Designing a minibinder against a Massilia chaperone

This site posed a problem of mixed chemistry. Its short helices and loops set lysines and arginines among small polar groups and exposed hydrophobic side chains, so a binder had to accommodate charge, hydrogen bonding and nonpolar packing within a small area. The target was a chaperone from Massilia, possibly a single domain of it, and the binder was an 86-residue helical miniprotein. All structures and binding effects described here were predicted, and none was measured.

Target sequence: MMIEVEETGIAFAVRLCGTQSALARLIKHTPQAVQRWMAAGKPSKVGCKLIALALGGKVTRAQLDPDLFGPLVSV

Starting binder, the first running best: MSELKKLSEKELEELFENVDVIDDIDVLAELAENPKVYRKIVKKNKERIKKVIREETYKYPKKFGVSDEEIKEEIKEDLEDIDKVQ

Computed backbone of the complex, before any changes:
Amino acid sequence: MMIEVEETGIAFAVRLCGTQSALARLIKHTPQAVQRWMAAGKPSKVGCKLIALALGGKVTRAQLDPDLFGPLVSV
Amino acid sequence: MSELKKLSEKELEELFENVDVIDDIDVLAELAENPKVYRKIVKKNKERIKKVIREETYKYPKKFGVSDEEIKEEIKEDLEDIDKVQ
């Protein structure tokens, strides 16, 4: 039985760009970096900042790494 | 070069026999649309690709909120990823 699974922020960002390679090109990272982030379920800290900026806020840092940037984040 | 996705796997392998073709991280991103060929070319050209990463990756201005130390750490992780390609 398939459980309804929420899409990770990184998976959503990749889908918005079309491919992992398109996202990598957009933020000037290697395809391996994006692949690693997909496997980990979240980008690096730098990746979160760049993706959020590059996609005009359609994906937020909190969506990309909720533990680091989620609702408990201070300044 | 901009039309890499039109080439067959064999044509890509022949084109990338010349390591000078790998001069930009965008070339790597486009090549990755062919994962099998990408892995083979990366494995063969690790040192060239690591040079491109050091010279071309993460030239973002500080106004993006990314410190020099964060950039150095990102570069290190990407270099390690390249070294892991079998």
């Amino acid at each position: 039985m398939m459980i309804e699974v929420e899409e990770t922020g990184i998976a959503f960002a990749v889908r918005l760009c079309g491919t992992q390679s398109a996202l990598a090109r957009l933020i000037k990272h290697t395809p391996q970096a994006v692949q690693r982030w997909m496997a980990a379920g979240k980008p690096s800290k730098v990746g979160c900042k760049l993706i959020a900026l590059a996609l005009g806020g359609k994906v937020t840092r909190a969506q990309l790494d909720p533990d680091l940037f989620g609702p408990l984040v201070s300044v | 070069m901009s039309e890499l996705k039109k080439l067959s796997e064999k044509e890509l392998e022949e084109l990338f026999e010349n390591v000078d073709v790998i001069d930009d991280i965008d070339v790597l991103a486009e090549l990755a649309e062919n994962p099998k060929v990408y892995r083979k070319i990366v494995k063969k050209n690790k040192e060239r690709i690591k040079k491109v990463i050091r010279e071309e990756t993460y030239k973002y201005p500080k106004k993006f909120g990314v410190s020099d130390e964060e950039i150095k750490e990102e570069i290190k992780e990407d270099l390690e990823d390249i070294d892991k390609v079998q």

1. Y38T gave a predicted loss. Y38, in the binder's third helix, had packed against target P31 and Q32 and hydrogen-bonded to Q32. Threonine keeps a hydroxyl but has far less reach and no ring, which may explain why the variant could not be placed reliably.

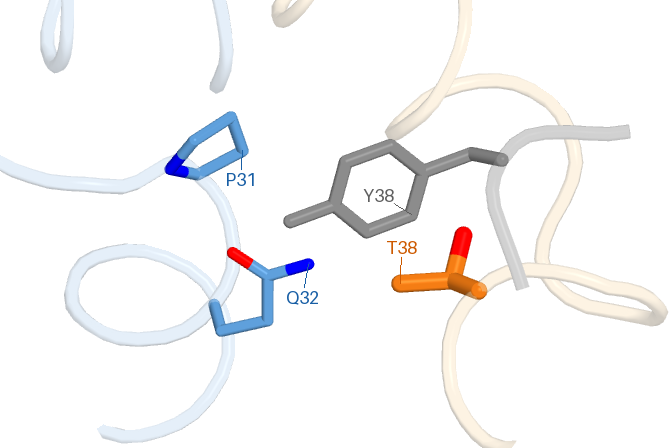
Y38T beside target P31 and Q32, with the old side chain gray, the new one orange and target residues blue. Each close-up shows one of several predicted models, with close polar atoms joined by dashes; some don't hold up in repeat predictions, and the text doesn't count them.

2. Y38K, at the same position, also brought a predicted loss and an uncertain pose. Lysine is long enough and can donate hydrogen bonds, but a flexible, charged chain was probably a poor replacement for a flat ring against target P31.

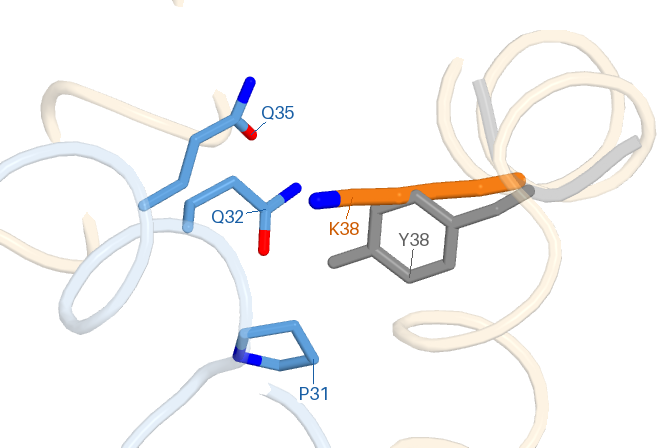
Y38K laid onto the earlier design's pose, with target P31, Q32 and Q35.

3. E74Q with E77W produced a predicted loss. In the binder's fourth helix, E74 had hydrogen-bonded to target S44 and packed on V46, while E77 had formed a salt bridge with target R36. Both charges were removed and no dependable complex emerged, so neither substitution could be blamed individually.

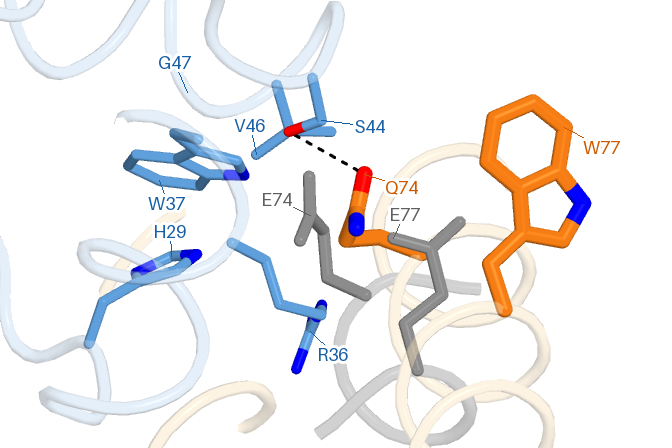
E74Q and E77W with target H29, R36, W37, S44, V46 and G47.

4. For L28A, the prediction was a loss. L28, in the binder's second helix, had only grazed target P31, so its contacts did not explain why the pose became uncertain. The leucine may have supported the binder's own fold.

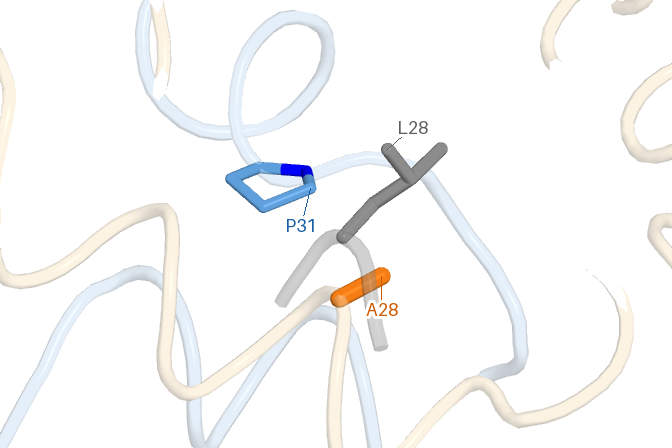
L28A next to target P31.

5. Combining V66I and E70R led to a predicted loss, with no settled binding mode. Binder loop residue V66 had rested on target V46, as had E70 in the fourth helix, which also formed salt bridges with target K45 and K49. Arginine facing those lysines was a plausible cause, though the bulkier isoleucine may have contributed.

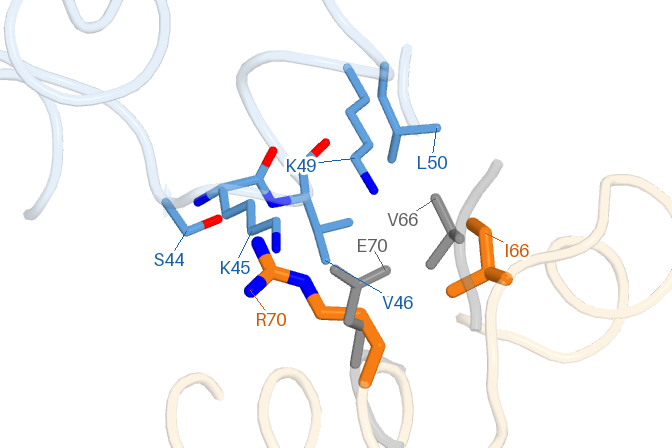
V66I and E70R laid onto the earlier design's pose, with target S44, K45, V46, K49 and L50.

6. D81E came out as a predicted loss. D81, late in the binder's fourth helix, had packed against target Q32 and R36 and formed a salt bridge with the arginine. Glutamate kept the charge yet gave no reliable pose, suggesting that the shorter reach of aspartate mattered.

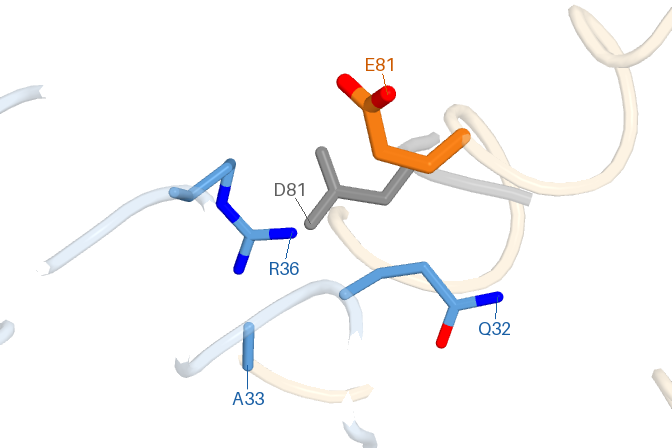
D81E with target Q32, A33 and R36.

7. A predicted loss followed E77K with D81V. Both original binder acids had paired with target R36, and the substitutions offered it a like charge and a nonpolar group instead. That probably left the arginine poorly matched, although the uncertain model could not confirm it.

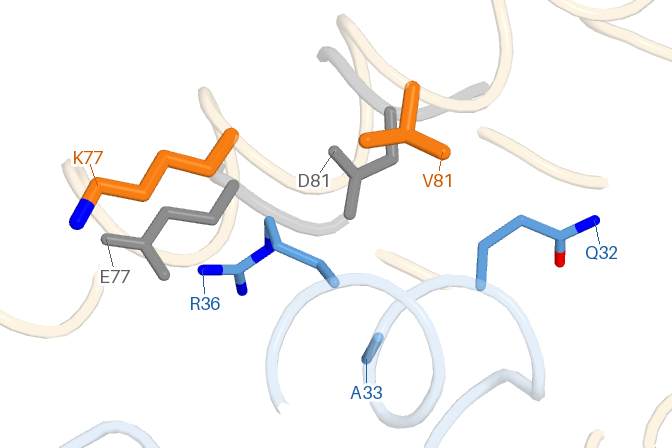
E77K and D81V with target Q32, A33 and R36.

8. E30G plus Y58L registered a predicted loss, without a trustworthy pose. E30, in the binder's second helix, had formed a salt bridge with target R25, whereas Y58 in the third had no steady target contact. Glycine removes that acid and tends to loosen helices, but an effect of Y58L on the fold was also possible.

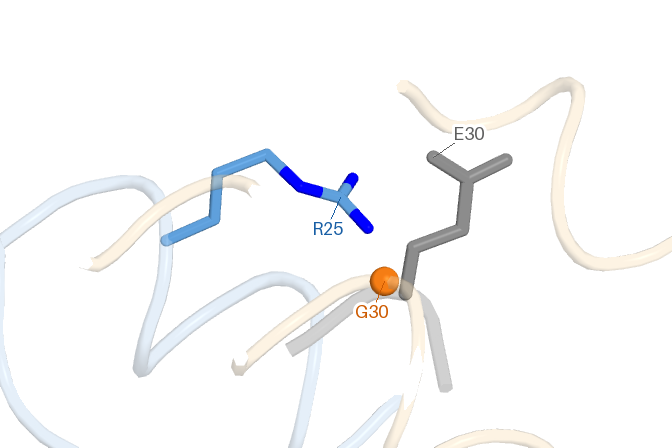
E30G next to target R25.

9. Y38F resulted in a predicted loss, and its placement was unresolved. Phenylalanine preserved the ring that had lain against target P31 and dropped only the hydroxyl. Together with rounds 1 and 2, this suggested that the position needed both the ring and its hydrogen bond to target Q32.

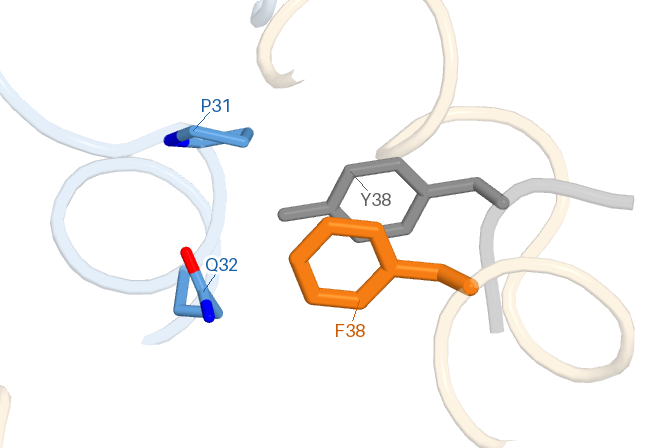
Y38F with target P31 and Q32.

10. With E70L alone, the outcome was a predicted loss. Leucine could in principle still pack on target V46, but it cannot pair with K45 or K49. The lack of a convincing pose pointed to the charge of binder E70 as its important feature.

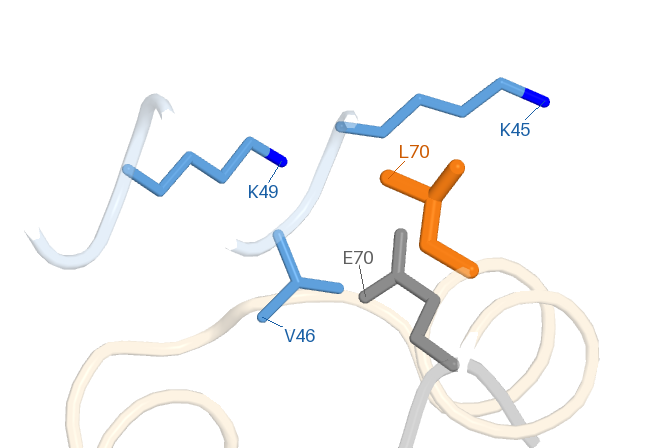
E70L with target K45, V46 and K49.

11. E74M and E77D together gave a predicted loss and no well-defined complex. Methionine gave up the carboxylate that had hydrogen-bonded to target S44, and aspartate shortened the binder's reach toward target R36. Either could have been responsible.

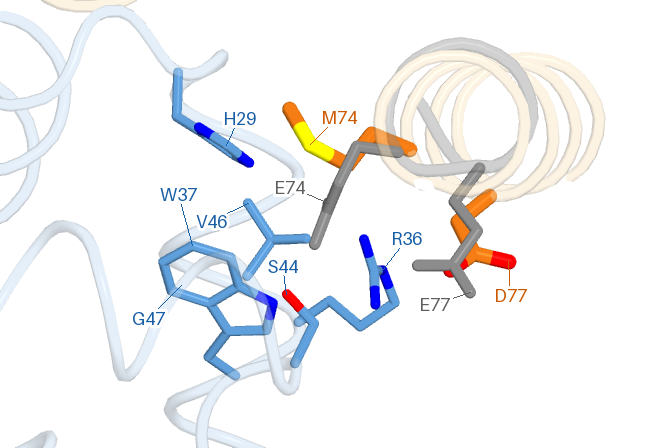
E74M and E77D with target H29, R36, W37, S44, V46 and G47.

12. Pairing E74V with D81Q meant a predicted loss. Valine could not reproduce the hydrogen bond to target S44, and glutamine could not form the salt bridge to target R36. The pose was again doubtful, and the two effects were inseparable.

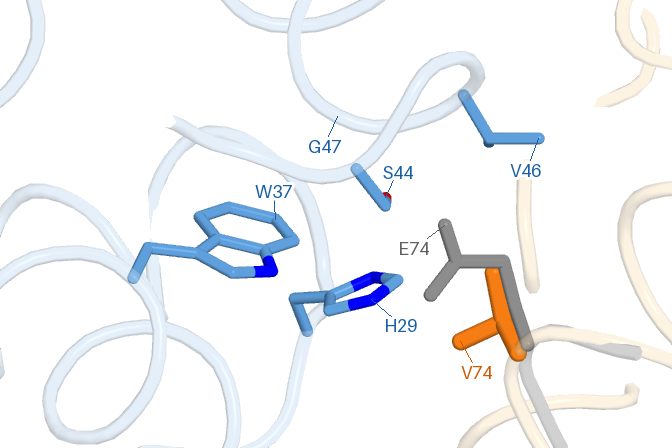
E74V with target H29, W37, S44, V46 and G47.

13. Y60V with E70F was a predicted loss, with the binder's position left unclear. Y60, in its third helix, had packed on target I27 and K28 and hydrogen-bonded to the I27 backbone, a reach valine lacks. Phenylalanine also removed the acid facing target K45 and K49, which might have sufficed given round 10.

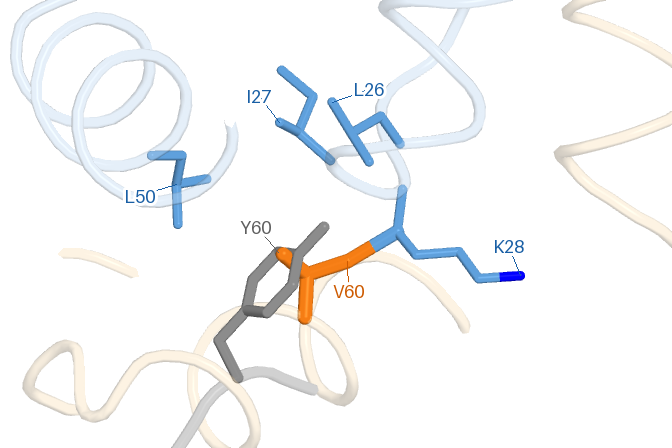
Y60V with target L26, I27, K28 and L50.

14. E33S combined with Y60E yielded a predicted loss. Binder loop residue E33 had hydrogen-bonded to target T19 and touched S21. Serine shortened that side chain, while glutamate put a charge where the Y60 ring had covered target I27. No firm pose was available to separate these effects, and the starting design remained the running best.

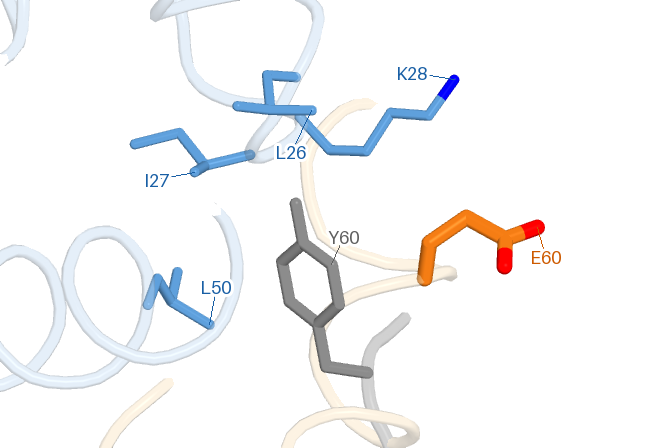
Y60E with target L26, I27, K28 and L50.

15. D78N delivered a large predicted gain. In the binder's fourth helix, D78 had formed a salt bridge with target R36, whereas N78 packed against and hydrogen-bonded to target T30. Binder D81 also gained packing and a hydrogen bond at T30, and binder D26 a salt bridge with target R25. In exchange, binder A29 lost its backbone hydrogen bond to target S21, E33 its packing on S21, and I53 its packing on T30. With E77 and D81 already serving R36, a neutral amide that both donates and accepts hydrogen bonds probably suited this spot better than another acid. This became the running best.

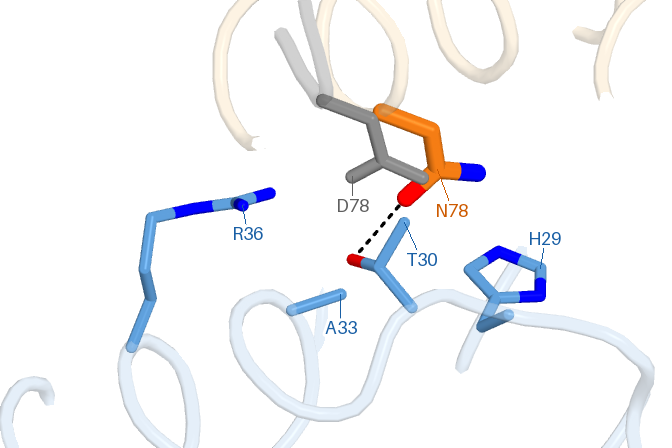
D78N with target H29, T30, A33 and R36.

16. Adding V66I and D81E caused a large predicted loss. In the running best, binder V66 packed on target V46 and K49, while D81 hydrogen-bonded to T30, made backbone-mediated hydrogen bonds with Q32 and A33, and paired with R36. The variant had no credible pose. Lengthening such a closely fitted aspartate was a likely cause, consistent with round 6, but V66I was never tested alone.

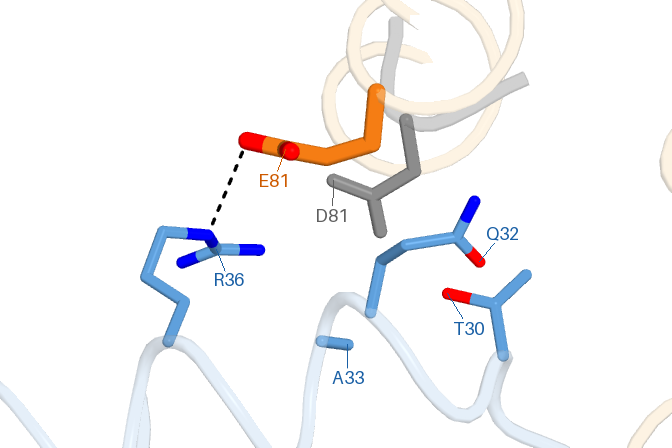
D81E with target T30, Q32, A33 and R36.

17. E33P with T57V produced a predicted gain. Binder E33 had by then been hydrogen-bonding to target S21, which proline only brushed, and position 57 in the third helix had no steady target contact before or after. Elsewhere, binder L28 gained packing on target T30, and N78 added packing on H29 and a hydrogen bond to the T30 backbone. A stiffer loop or better internal packing may have helped seat the binder, though neither substitution was isolated. Both joined the running best.

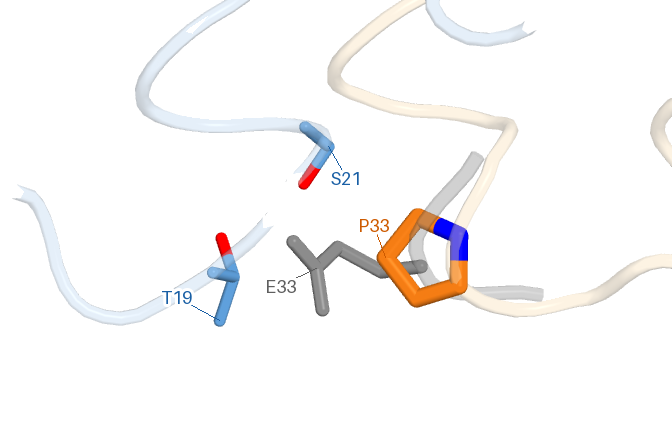
E33P with target T19 and S21.

18. E56Q plus P61A, both in the binder's third helix, gave a predicted gain. E56 had formed a salt bridge with target K28, which glutamine scarcely contacted. P61 had made no steady contact, but alanine packed on target L50. Binder Y60 gained a hydrogen bond to the target L26 backbone, while binder I82 lost its packing on T30. Removing a proline may have let the helix settle against the hydrophobic patch, although the credit belonged to the pair. Both were kept.

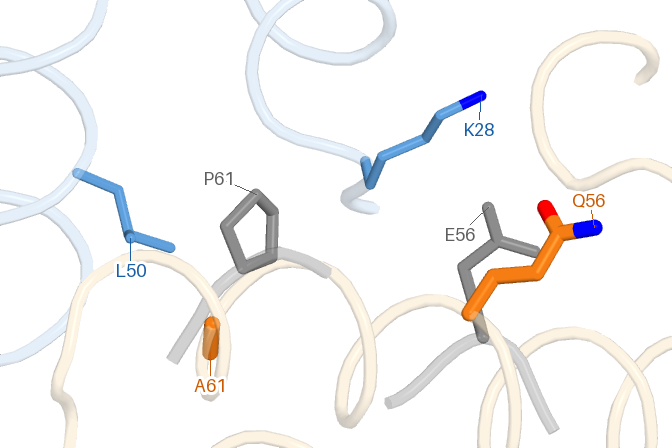
E56Q and P61A with target K28 and L50.

The best design overall came from round 18 and carried E33P, E56Q, T57V, P61A and D78N. It showed a large predicted gain over the start and a confidently modelled interface.

Final binder: MSELKKLSEKELEELFENVDVIDDIDVLAELAPNPKVYRKIVKKNKERIKKVIREQVYKYAKKFGVSDEEIKEEIKENLEDIDKVQ

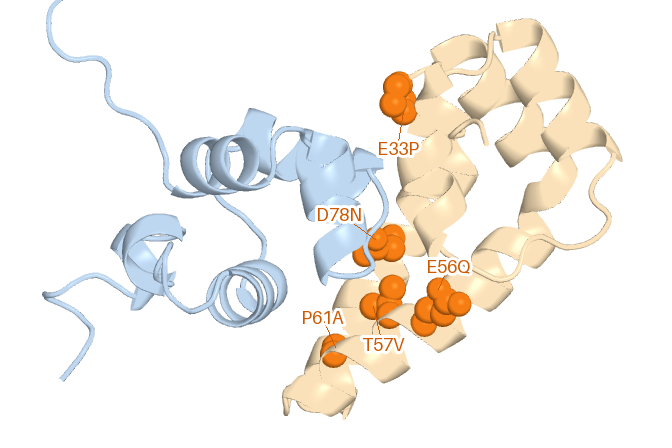
The final complex, with the target pale blue, the binder pale orange and side chains that differ from the start as orange spheres.

For this target, the predictions favored acids placed to meet its basic residues: binder D24, D26 and E30 at R25 and K28, E70 at K45 and K49, and E77 and D81 at R36. The evidence was most direct for E70 and D81, which suffered under single substitutions. Binder E74 hydrogen-bonded to target H29 and S44, though it was only ever changed alongside another residue. Beside target T30, the clearest preference was for neutral asparagine over aspartate at binder position 78.

The predictions also favored tyrosine at binder position 38, against target Q32, and leucine at 28, against P31. Binder Y60, A61, F64 and V66 covered the hydrophobic surface formed by target I27, V46, L50 and L53, with Y60 also reaching the target backbone. The changes to avoid were removing the charge at binder position 70, lengthening D81, trimming L28 and stripping Y38 of its ring or hydroxyl.